Client: How does a small binder grip a site where aromatic side chains lie among arginines and acidic loops? That is the problem posed by this DinB-like domain-containing protein from Paenibacillus.

The target sequence is: MNKKELLLDQFLVCTLEKGWFAPLFASLEGLSASQALWKPNDQVHSIWEIAEHLLFWQERYLLRFQQKQVPDLTIENEETFRLGKSERTEEDWSELLQRFASVLDQWKQELTSSSERKMEESVRPGSDEPWESTLINMNAHIAYHAGQIVYLRKLQGVRDSQLGA

The starting minibinder, of 77 residues, is: SAEEIDQAMKKIIVKLYVPALKEAKEVIASKPNPEEAASTLAKIQDKYEMAQMMGAPAAKLKPILIELQQLVAELKQ

Computed backbone of the complex, before any changes:
Amino acid sequence: MNKKELLLDQFLVCTLEKGWFAPLFASLEGLSASQALWKPNDQVHSIWEIAEHLLFWQERYLLRFQQKQVPDLTIENEETFRLGKSERTEEDWSELLQRFASVLDQWKQELTSSSERKMEESVRPGSDEPWESTLINMNAHIAYHAGQIVYLRKLQGVRDSQLGA
Amino acid sequence: SAEEIDQAMKKIIVKLYVPALKEAKEVIASKPNPEEAASTLAKIQDKYEMAQMMGAPAAKLKPILIELQQLVAELKQ
């Protein structure tokens, strides 16, 4: 298995497919908007806020991987948790999940079709950061937040046999 | 707790960028040519965006990023 195949496999396990831990989408599945918005206190991000944050970074790096124009980063990281509308309905939650699924599907397509050489290319002209290193960190970031989402589900008593104990 | 794990992860991520900070300071001190300055800027930009994404404190990266942005602009004149 070459580097690109390993990174694609890790991406799929983190996002769409069951592996050693619950994938991201399994951790979002079946939640109502109110469950996604719930917080144990004001110091903790909700599942909705975490999903918006993940979507922001996944979409931003996807555009860069596709060699498309990427907007200047003009916001602080905390703002990435609050990018959506002020009103947060069930329709808004469904729309967020549809957008998220679309971005993850595009990542799957890009990693499937990309060459092994792409993994060694720099993410930015003049930089020394290869895509393989960036993708490792992005997959770790997904797994990190998926764990937070599972924990927030457990605090609410929301159960899913796919999410482990 | 999830909060304790979150703080530990942020500390680890910050330590991963310390060598890049040291290298950037050394390049700045060497009075680099425009190509060296632009390359160093690109490297710090990547670390800054990654630190932001991972929720790591970017306080140590931001001053160096600003300094490199200014240096690159000055060397283009």
């Amino acid at each position: 298995m070459n580097k690109k195949e390993l990174l694609l496999d890790q991406f799929l396990v983190c996002t769409l497919e069951k592996g050693w831990f619950a994938p991201l989408f399994a951790s979002l599945e079946g939640l109502s908007a109110s469950q996604a918005l719930w917080k144990p206190n004001d110091q903790v991000h909700s599942i909705w806020e975490i999903a918006e944050h993940l979507l922001f970074w996944q979409e931003r790096y996807l555009l860069r991987f596709q060699q498309k124009q990427v907007p200047d980063l003009t916001i602080e990281n905390e703002e990435t948790f609050r990018l959506g509308k002020s009103e947060r309905t069930e329709e808004d939650w469904s729309e967020l999940l549809q957008r998220f699924a679309s971005v993850l599907d595009q990542w799957k397509q890009e990693l499937t079709s990309s060459s092994e050489r792409k993994m060694e290319e720099s993410v930015r002209p003049g930089s020394d950061e290869p895509w393989e290193s960036t993708l490792i960190n992005m997959n770790a970031h997904i797994a990190y937040h998926a764990g937070q989402i599972v924990y927030l589900r457990k605090l609410q008593g929301v159960r899913d046999s796919q999410l482990g104990a | 707790s999830a909060e304790e794990i979150d703080q530990a992860m942020k500390k680890i991520i910050v330590k991963l960028y310390v060598p890049a900070l040291k290298e950037a300071k050394e390049v700045i001190a060497s009075k680099p040519n425009p190509e060296e300055a632009a390359s160093t800027l690109a490297k710090i930009q990547d670390k800054y965006e990654m630190a932001q994404m991972m929720g790591a404190p970017a306080a140590k990266l931001k001053p160096i990023l600003i300094e490199l942005q200014q240096l690159v602009a000055e060397l283009k004149q």

Consultant: It has to satisfy oily and charged groups together. Every structure and binding outcome here is computed, and none is measured. At the start, the binder's helix 2 makes most of the contacts. Its Met53 rests against the target's Trp57, Tyr61, Met138 and His141, while its Asp46 and Glu49 pair with target arginines.

Client: Binder Ala20, in helix 1, has no lasting contact with the target. Assume A20L is introduced. Is binding predicted to drop?

Consultant: No, it's predicted to rise, and this becomes the running best. Leucine makes no lasting contact either, so the interface doesn't explain the gain. It may improve packing within the binder.

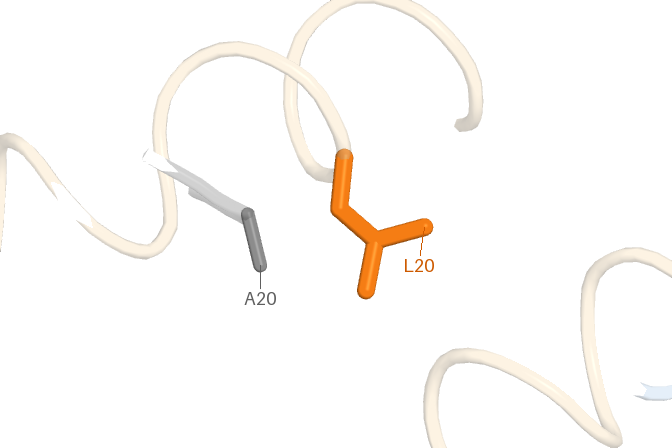
A20L, with the old side chain gray and the new one orange; target residues, blue in close-ups, are too distant to appear. These views use one predicted model apiece and draw its polar contacts as dashes; only those that persist from model to model count as bonds in the text.

Client: Binder Ser39, in helix 2, touches target Gly126 and hydrogen-bonds to its backbone. Does S39D enhance binding?

Consultant: No, predicted binding is diminished, so serine stays. Aspartate still touches Gly126 but loses the hydrogen bond, and binder Asp46 parts from target Glu129. A negative charge may be unwelcome beside a target loop carrying Asp128 and Glu129.

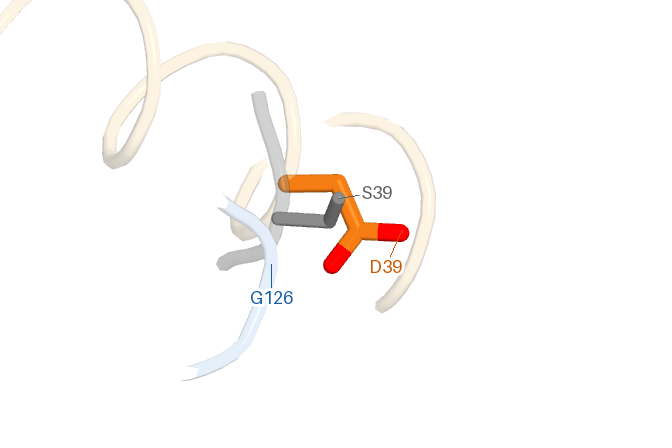
S39D beside target Gly126.

Client: Binder Asn33 sits in a loop and doesn't engage the target. What verdict would you give N33D?

Consultant: Neutral; predicted binding is flat, and the swap isn't kept. Aspartate also stays clear of the target, which probably explains why its charge matters little.

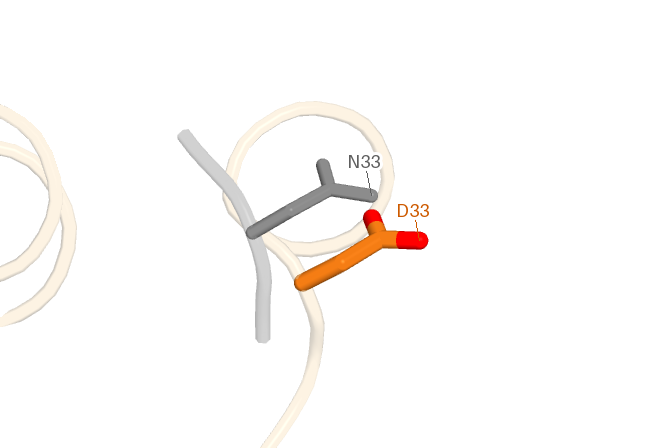
N33D, with no target residue near enough to show.

Client: Binder Lys62, in helix 3, forms a salt bridge with target Glu76. With K62H, is binding predicted to drop?

Consultant: Yes, it's predicted to drop sharply, so lysine stays. Histidine makes no stable target contact. Being shorter and mostly uncharged, it presumably can't replace the bridge in this arrangement.

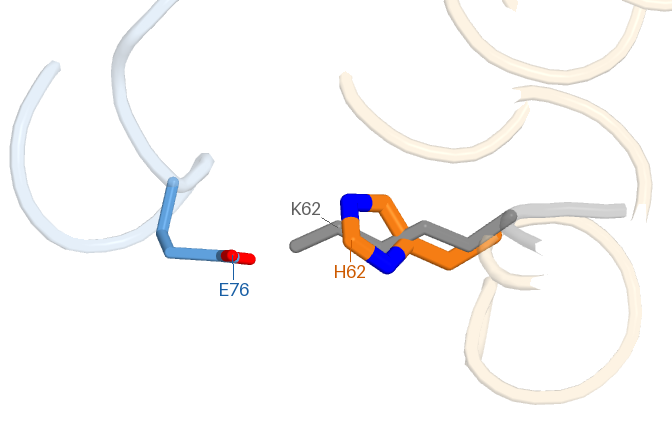
K62H with target Glu76.

Client: Binder Glu49, in helix 2, lies against target Trp57 and Leu73 and bridges to Arg60, Arg64 and Arg124. Is binding enhanced by E49D?

Consultant: No, it's essentially unaltered in the prediction, and glutamate stays. Aspartate keeps the Arg64 and Arg124 bridges but loses the other contacts, while binder Lys43 gains contact with target Ser127. The charge seems to matter more than the reach.

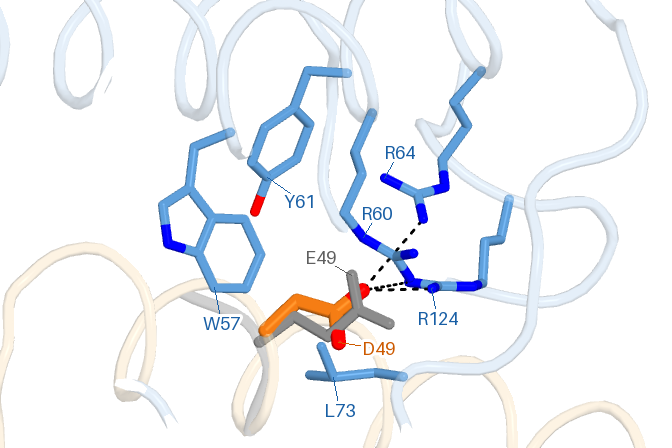
E49D among target Trp57, Arg60, Arg64, Leu73 and Arg124.

Client: Binder Lys25, in helix 1, has no regular partner on the target in the running best. What's your verdict on K25Q?

Consultant: Neutral; modelled binding is flat, so lysine remains. Glutamine finds no partner either, and there appears to be little at stake in this pose.

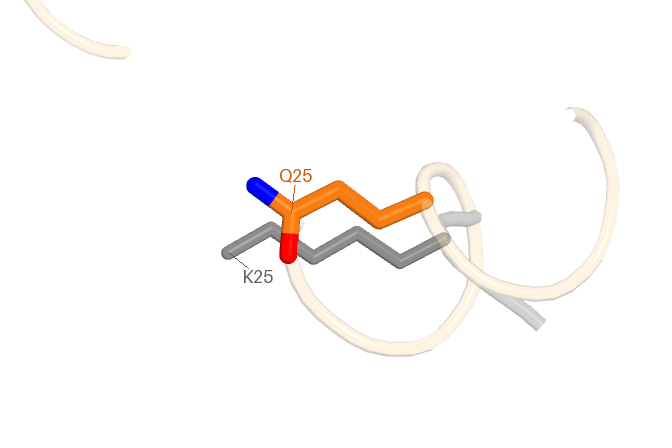
K25Q, with no target residue in range.

Client: Binder Ala51 is in helix 2 but makes no sustained target contact. Suppose it becomes glycine, A51G. Is binding predicted to drop?

Consultant: No, it's predicted to rise greatly, giving a new running best that also carries A20L. Glycine itself doesn't engage the target, but the interface shifts. In binder helix 1, Val14, Val18 and Leu21 now meet target Glu76, Thr74 and Asp72, respectively. The salt bridges from binder Lys47 to target Glu129 and binder Lys62 to target Glu76 disappear, as does binder Ser39's packing against target Gly126. Glycine usually destabilizes a helix, but removing the methyl group here may let the helices settle differently and bring helix 1 onto the target.

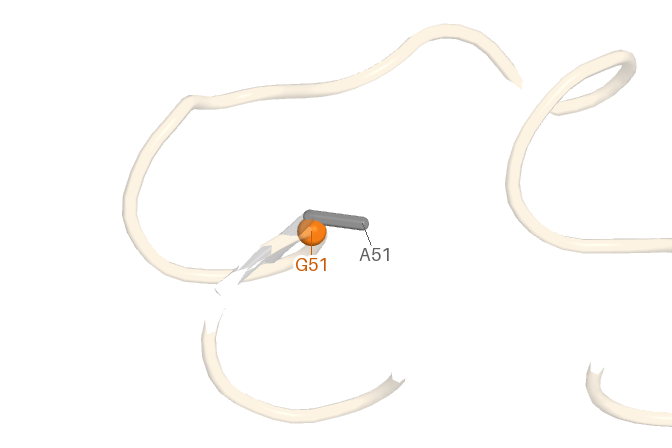
A51G, with no target residue close enough to draw.

Client: Binder Met50, in helix 2, nestles against target Thr134 and Asn137. Does M50F enhance binding?

Consultant: No, predicted binding is greatly diminished, and methionine stays. Phenylalanine keeps only Asn137, and the new contacts of binder Val14, Val18 and Leu21 vanish. Gains elsewhere, including the restored bridge from binder Lys47 to target Glu129, don't compensate. A rigid ring probably can't fit where flexible methionine does.

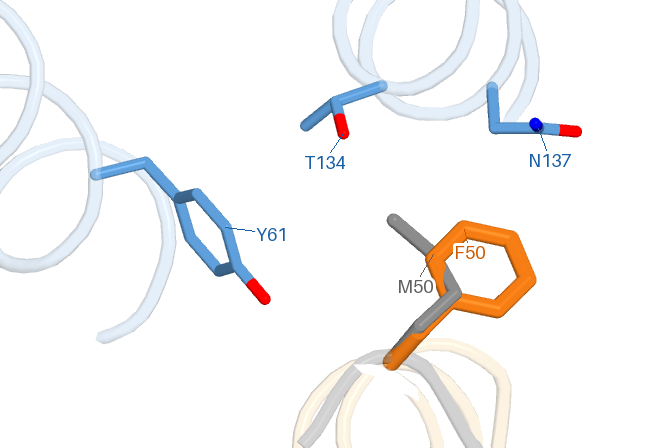
M50F with target Tyr61, Thr134 and Asn137.

Client: Binder Val14, in helix 1, leans on target Glu76. How would you judge V14A?

Consultant: Neutral; expected binding is flat, and valine is retained. Alanine still reaches Glu76, suggesting that this contact depends more on the helix's placement than on side-chain bulk.

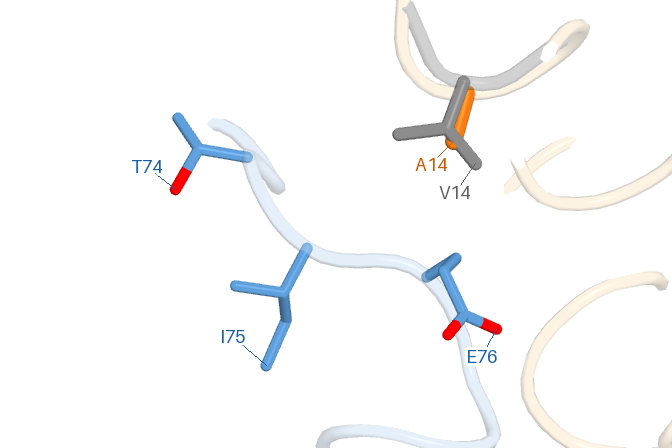
V14A beside target Thr74, Ile75 and Glu76.

Client: Binder Met54, in helix 2, touches target His141. Assume the next trial introduces M54F. Is binding predicted to drop?

Consultant: No, it's predicted to stay level, and the swap isn't adopted. The ring touches target Asn137 as well as His141, but binder Met53 loses target Tyr61. The gain and loss may cancel.

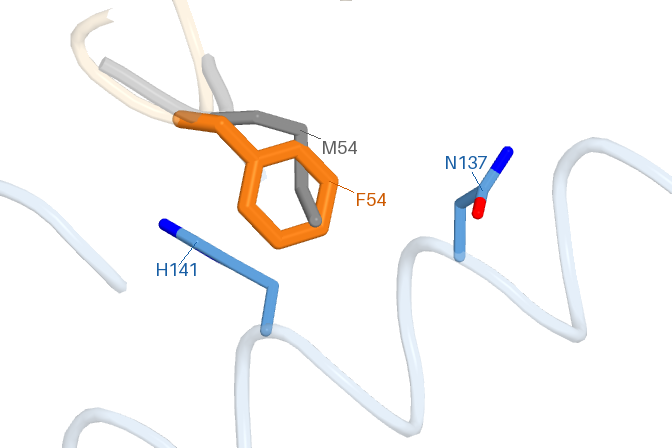
M54F with target Asn137 and His141.

Client: Binder Leu21, in helix 1, rests on target Asp72. Is binding enhanced by L21R?

Consultant: No, computed binding is essentially unaltered, so leucine stays. Arginine keeps that contact, adds a salt bridge to Asp72 and hydrogen-bonds to the backbone of target Leu73. However, binder Gln45 loses its hydrogen bond to Asp72, so one polar interaction may simply be replacing another.

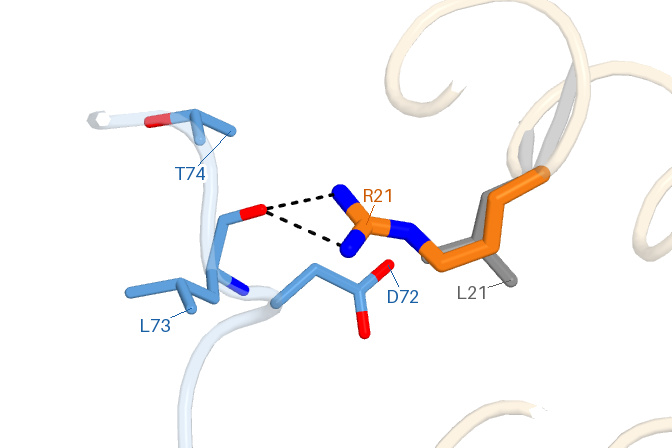
L21R alongside target Asp72, Leu73 and Thr74.

Client: Binder Lys60, in helix 3, has no persistent target contact. What verdict does K60E get?

Consultant: Unfavourable; predicted binding goes down steeply, and lysine stays. Glutamate doesn't engage the target either, yet binder Val14, Val18 and Leu21 lose their hold, and the earlier bridges from binder Lys47 and Lys62 return. Local contacts don't explain this. Reversing the charge might disturb the helix bundle or repel the target's acidic loops from a distance.

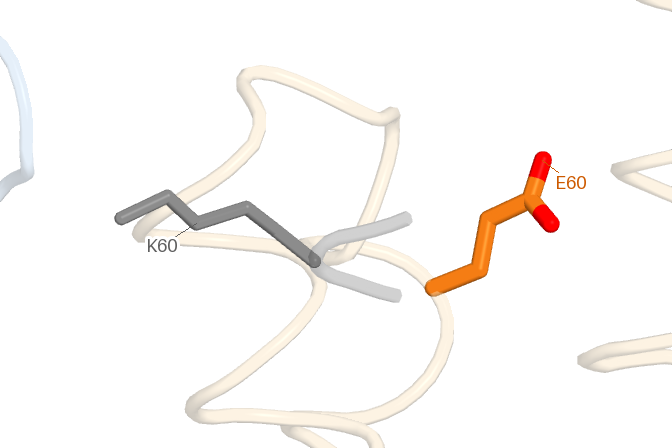
K60E, with the old binder laid onto the new pose and no target residue nearby.

Client: In the running best, binder Ser39 in helix 2 still hydrogen-bonds to the backbone of target Gly126. With S39A, is binding predicted to drop?

Consultant: No, it's predicted to hold level, and serine remains. Alanine touches Gly126 without the hydrogen bond, which therefore looks dispensable. That points to aspartate's charge or size as the trouble with S39D, although that trial uses an earlier running best.

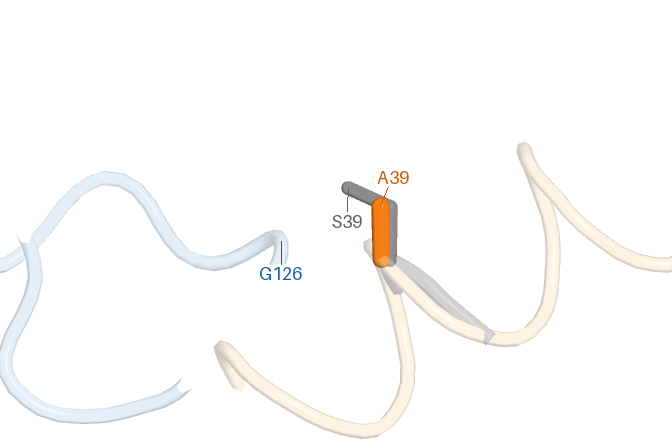
S39A beside target Gly126.

Client: Binder Lys10, in helix 1, only grazes target Glu76. Does K10N enhance binding?

Consultant: No, modelled binding is much diminished, so lysine stays. Asparagine has no stable target contact. As with K60E, binder Val14, Val18 and Leu21 let go while the older salt bridges reappear. Lysine may help through longer-range attraction to Glu76, or asparagine may weaken the helix; so faint a contact hardly explains the loss alone.

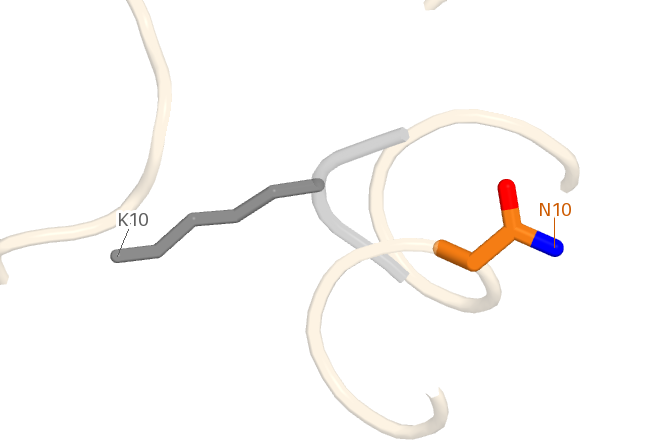
K10N, with the old binder superimposed on the new pose and no target residue in range.

Client: Binder Tyr48, in helix 2, lies against target Leu73. What verdict would you give Y48E?

Consultant: Neutral; predicted binding is flat, and tyrosine is kept. Glutamate gives up that contact, while binder Gln7 gains a hydrogen bond to target Glu76. Either the ring contributes little or the new bond offsets its loss.

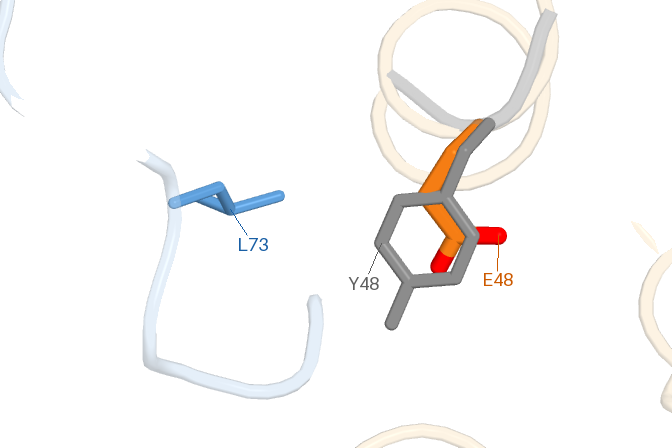
Y48E with target Leu73.

Client: Binder Gln52, in helix 2, contacts target Trp57, Leu73 and Asn77. Its backbone hydrogen-bonds to Asn77, and its side chain to that residue's backbone. Assume Q52F is introduced. Is binding predicted to drop?

Consultant: Yes, it's predicted to drop, and glutamine stays. Phenylalanine preserves the packing and the bond from its own backbone, and even adds target Glu76. Its ring can't make glutamine's side-chain hydrogen bond, though, which is the likely cost.

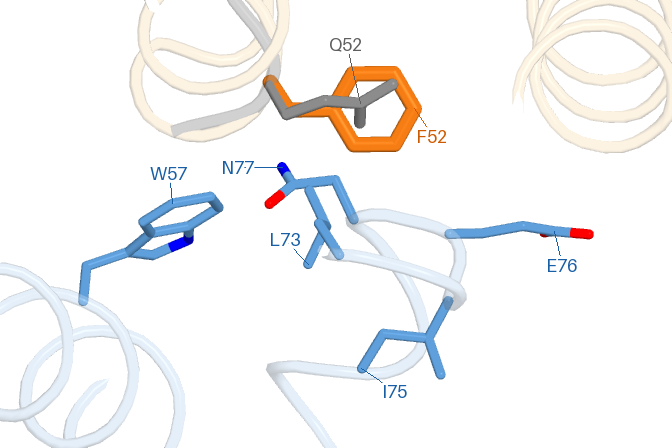
Q52F among target Trp57, Leu73, Glu76 and Asn77.

Client: Binder Asp46, in helix 2, touches target Arg124 and Glu129, with a salt bridge to Arg124 and a hydrogen bond to Ser127. Is binding enhanced by D46E?

Consultant: No, it's predicted to be essentially unaltered, so aspartate remains. Glutamate bridges to target Arg64 and Arg124 and touches Val123 and Glu129, but loses the Ser127 bond. Either acid seems to serve here.

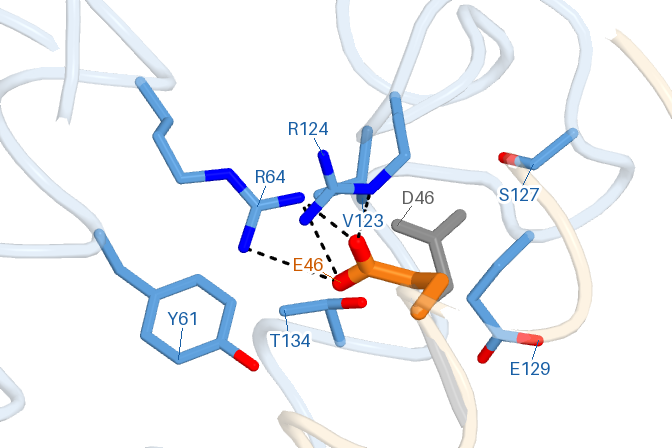
D46E amid target Arg64, Val123, Arg124, Ser127 and Glu129.

Client: Which design comes out best overall?

Consultant: The one carrying A20L and A51G. It's predicted to bind far better than the start, with a confidently modelled interface.

Its sequence is: SAEEIDQAMKKIIVKLYVPLLKEAKEVIASKPNPEEAASTLAKIQDKYEMGQMMGAPAAKLKPILIELQQLVAELKQ

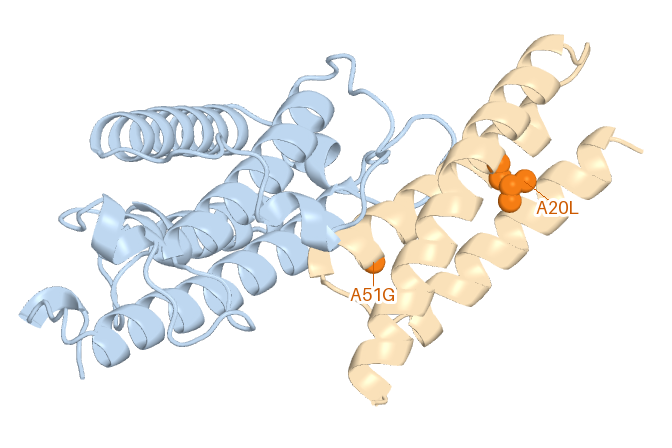
The final complex, with the target pale blue, the binder pale orange and the changes A20L and A51G as orange spheres.

Client: So what does this target want from a binder?

Consultant: The predictions favour a helix 2 that combines oily and polar groups. Binder positions 46 and 49 suit acids of either length, facing the target's arginines. Position 50 prefers flexible methionine, and position 52 a glutamine that bonds to target Asn77. Binder Met53 occupies the aromatic patch, though no swap tests it, and position 54 accepts methionine or phenylalanine.

They also favour leucine at binder position 20 and glycine at 51, with helix 1 lying along the target loop from Asp72 to Glu76. In that pose, binder Lys25 bridges to target Asp72. Keep binder Lys10 and Lys60 despite their scant contact, since asparagine at 10 or glutamate at 60 costs the helix 1 packing. Avoid phenylalanine at 50 or 52 and, judging from the earlier pose, aspartate at 39 or histidine at 62.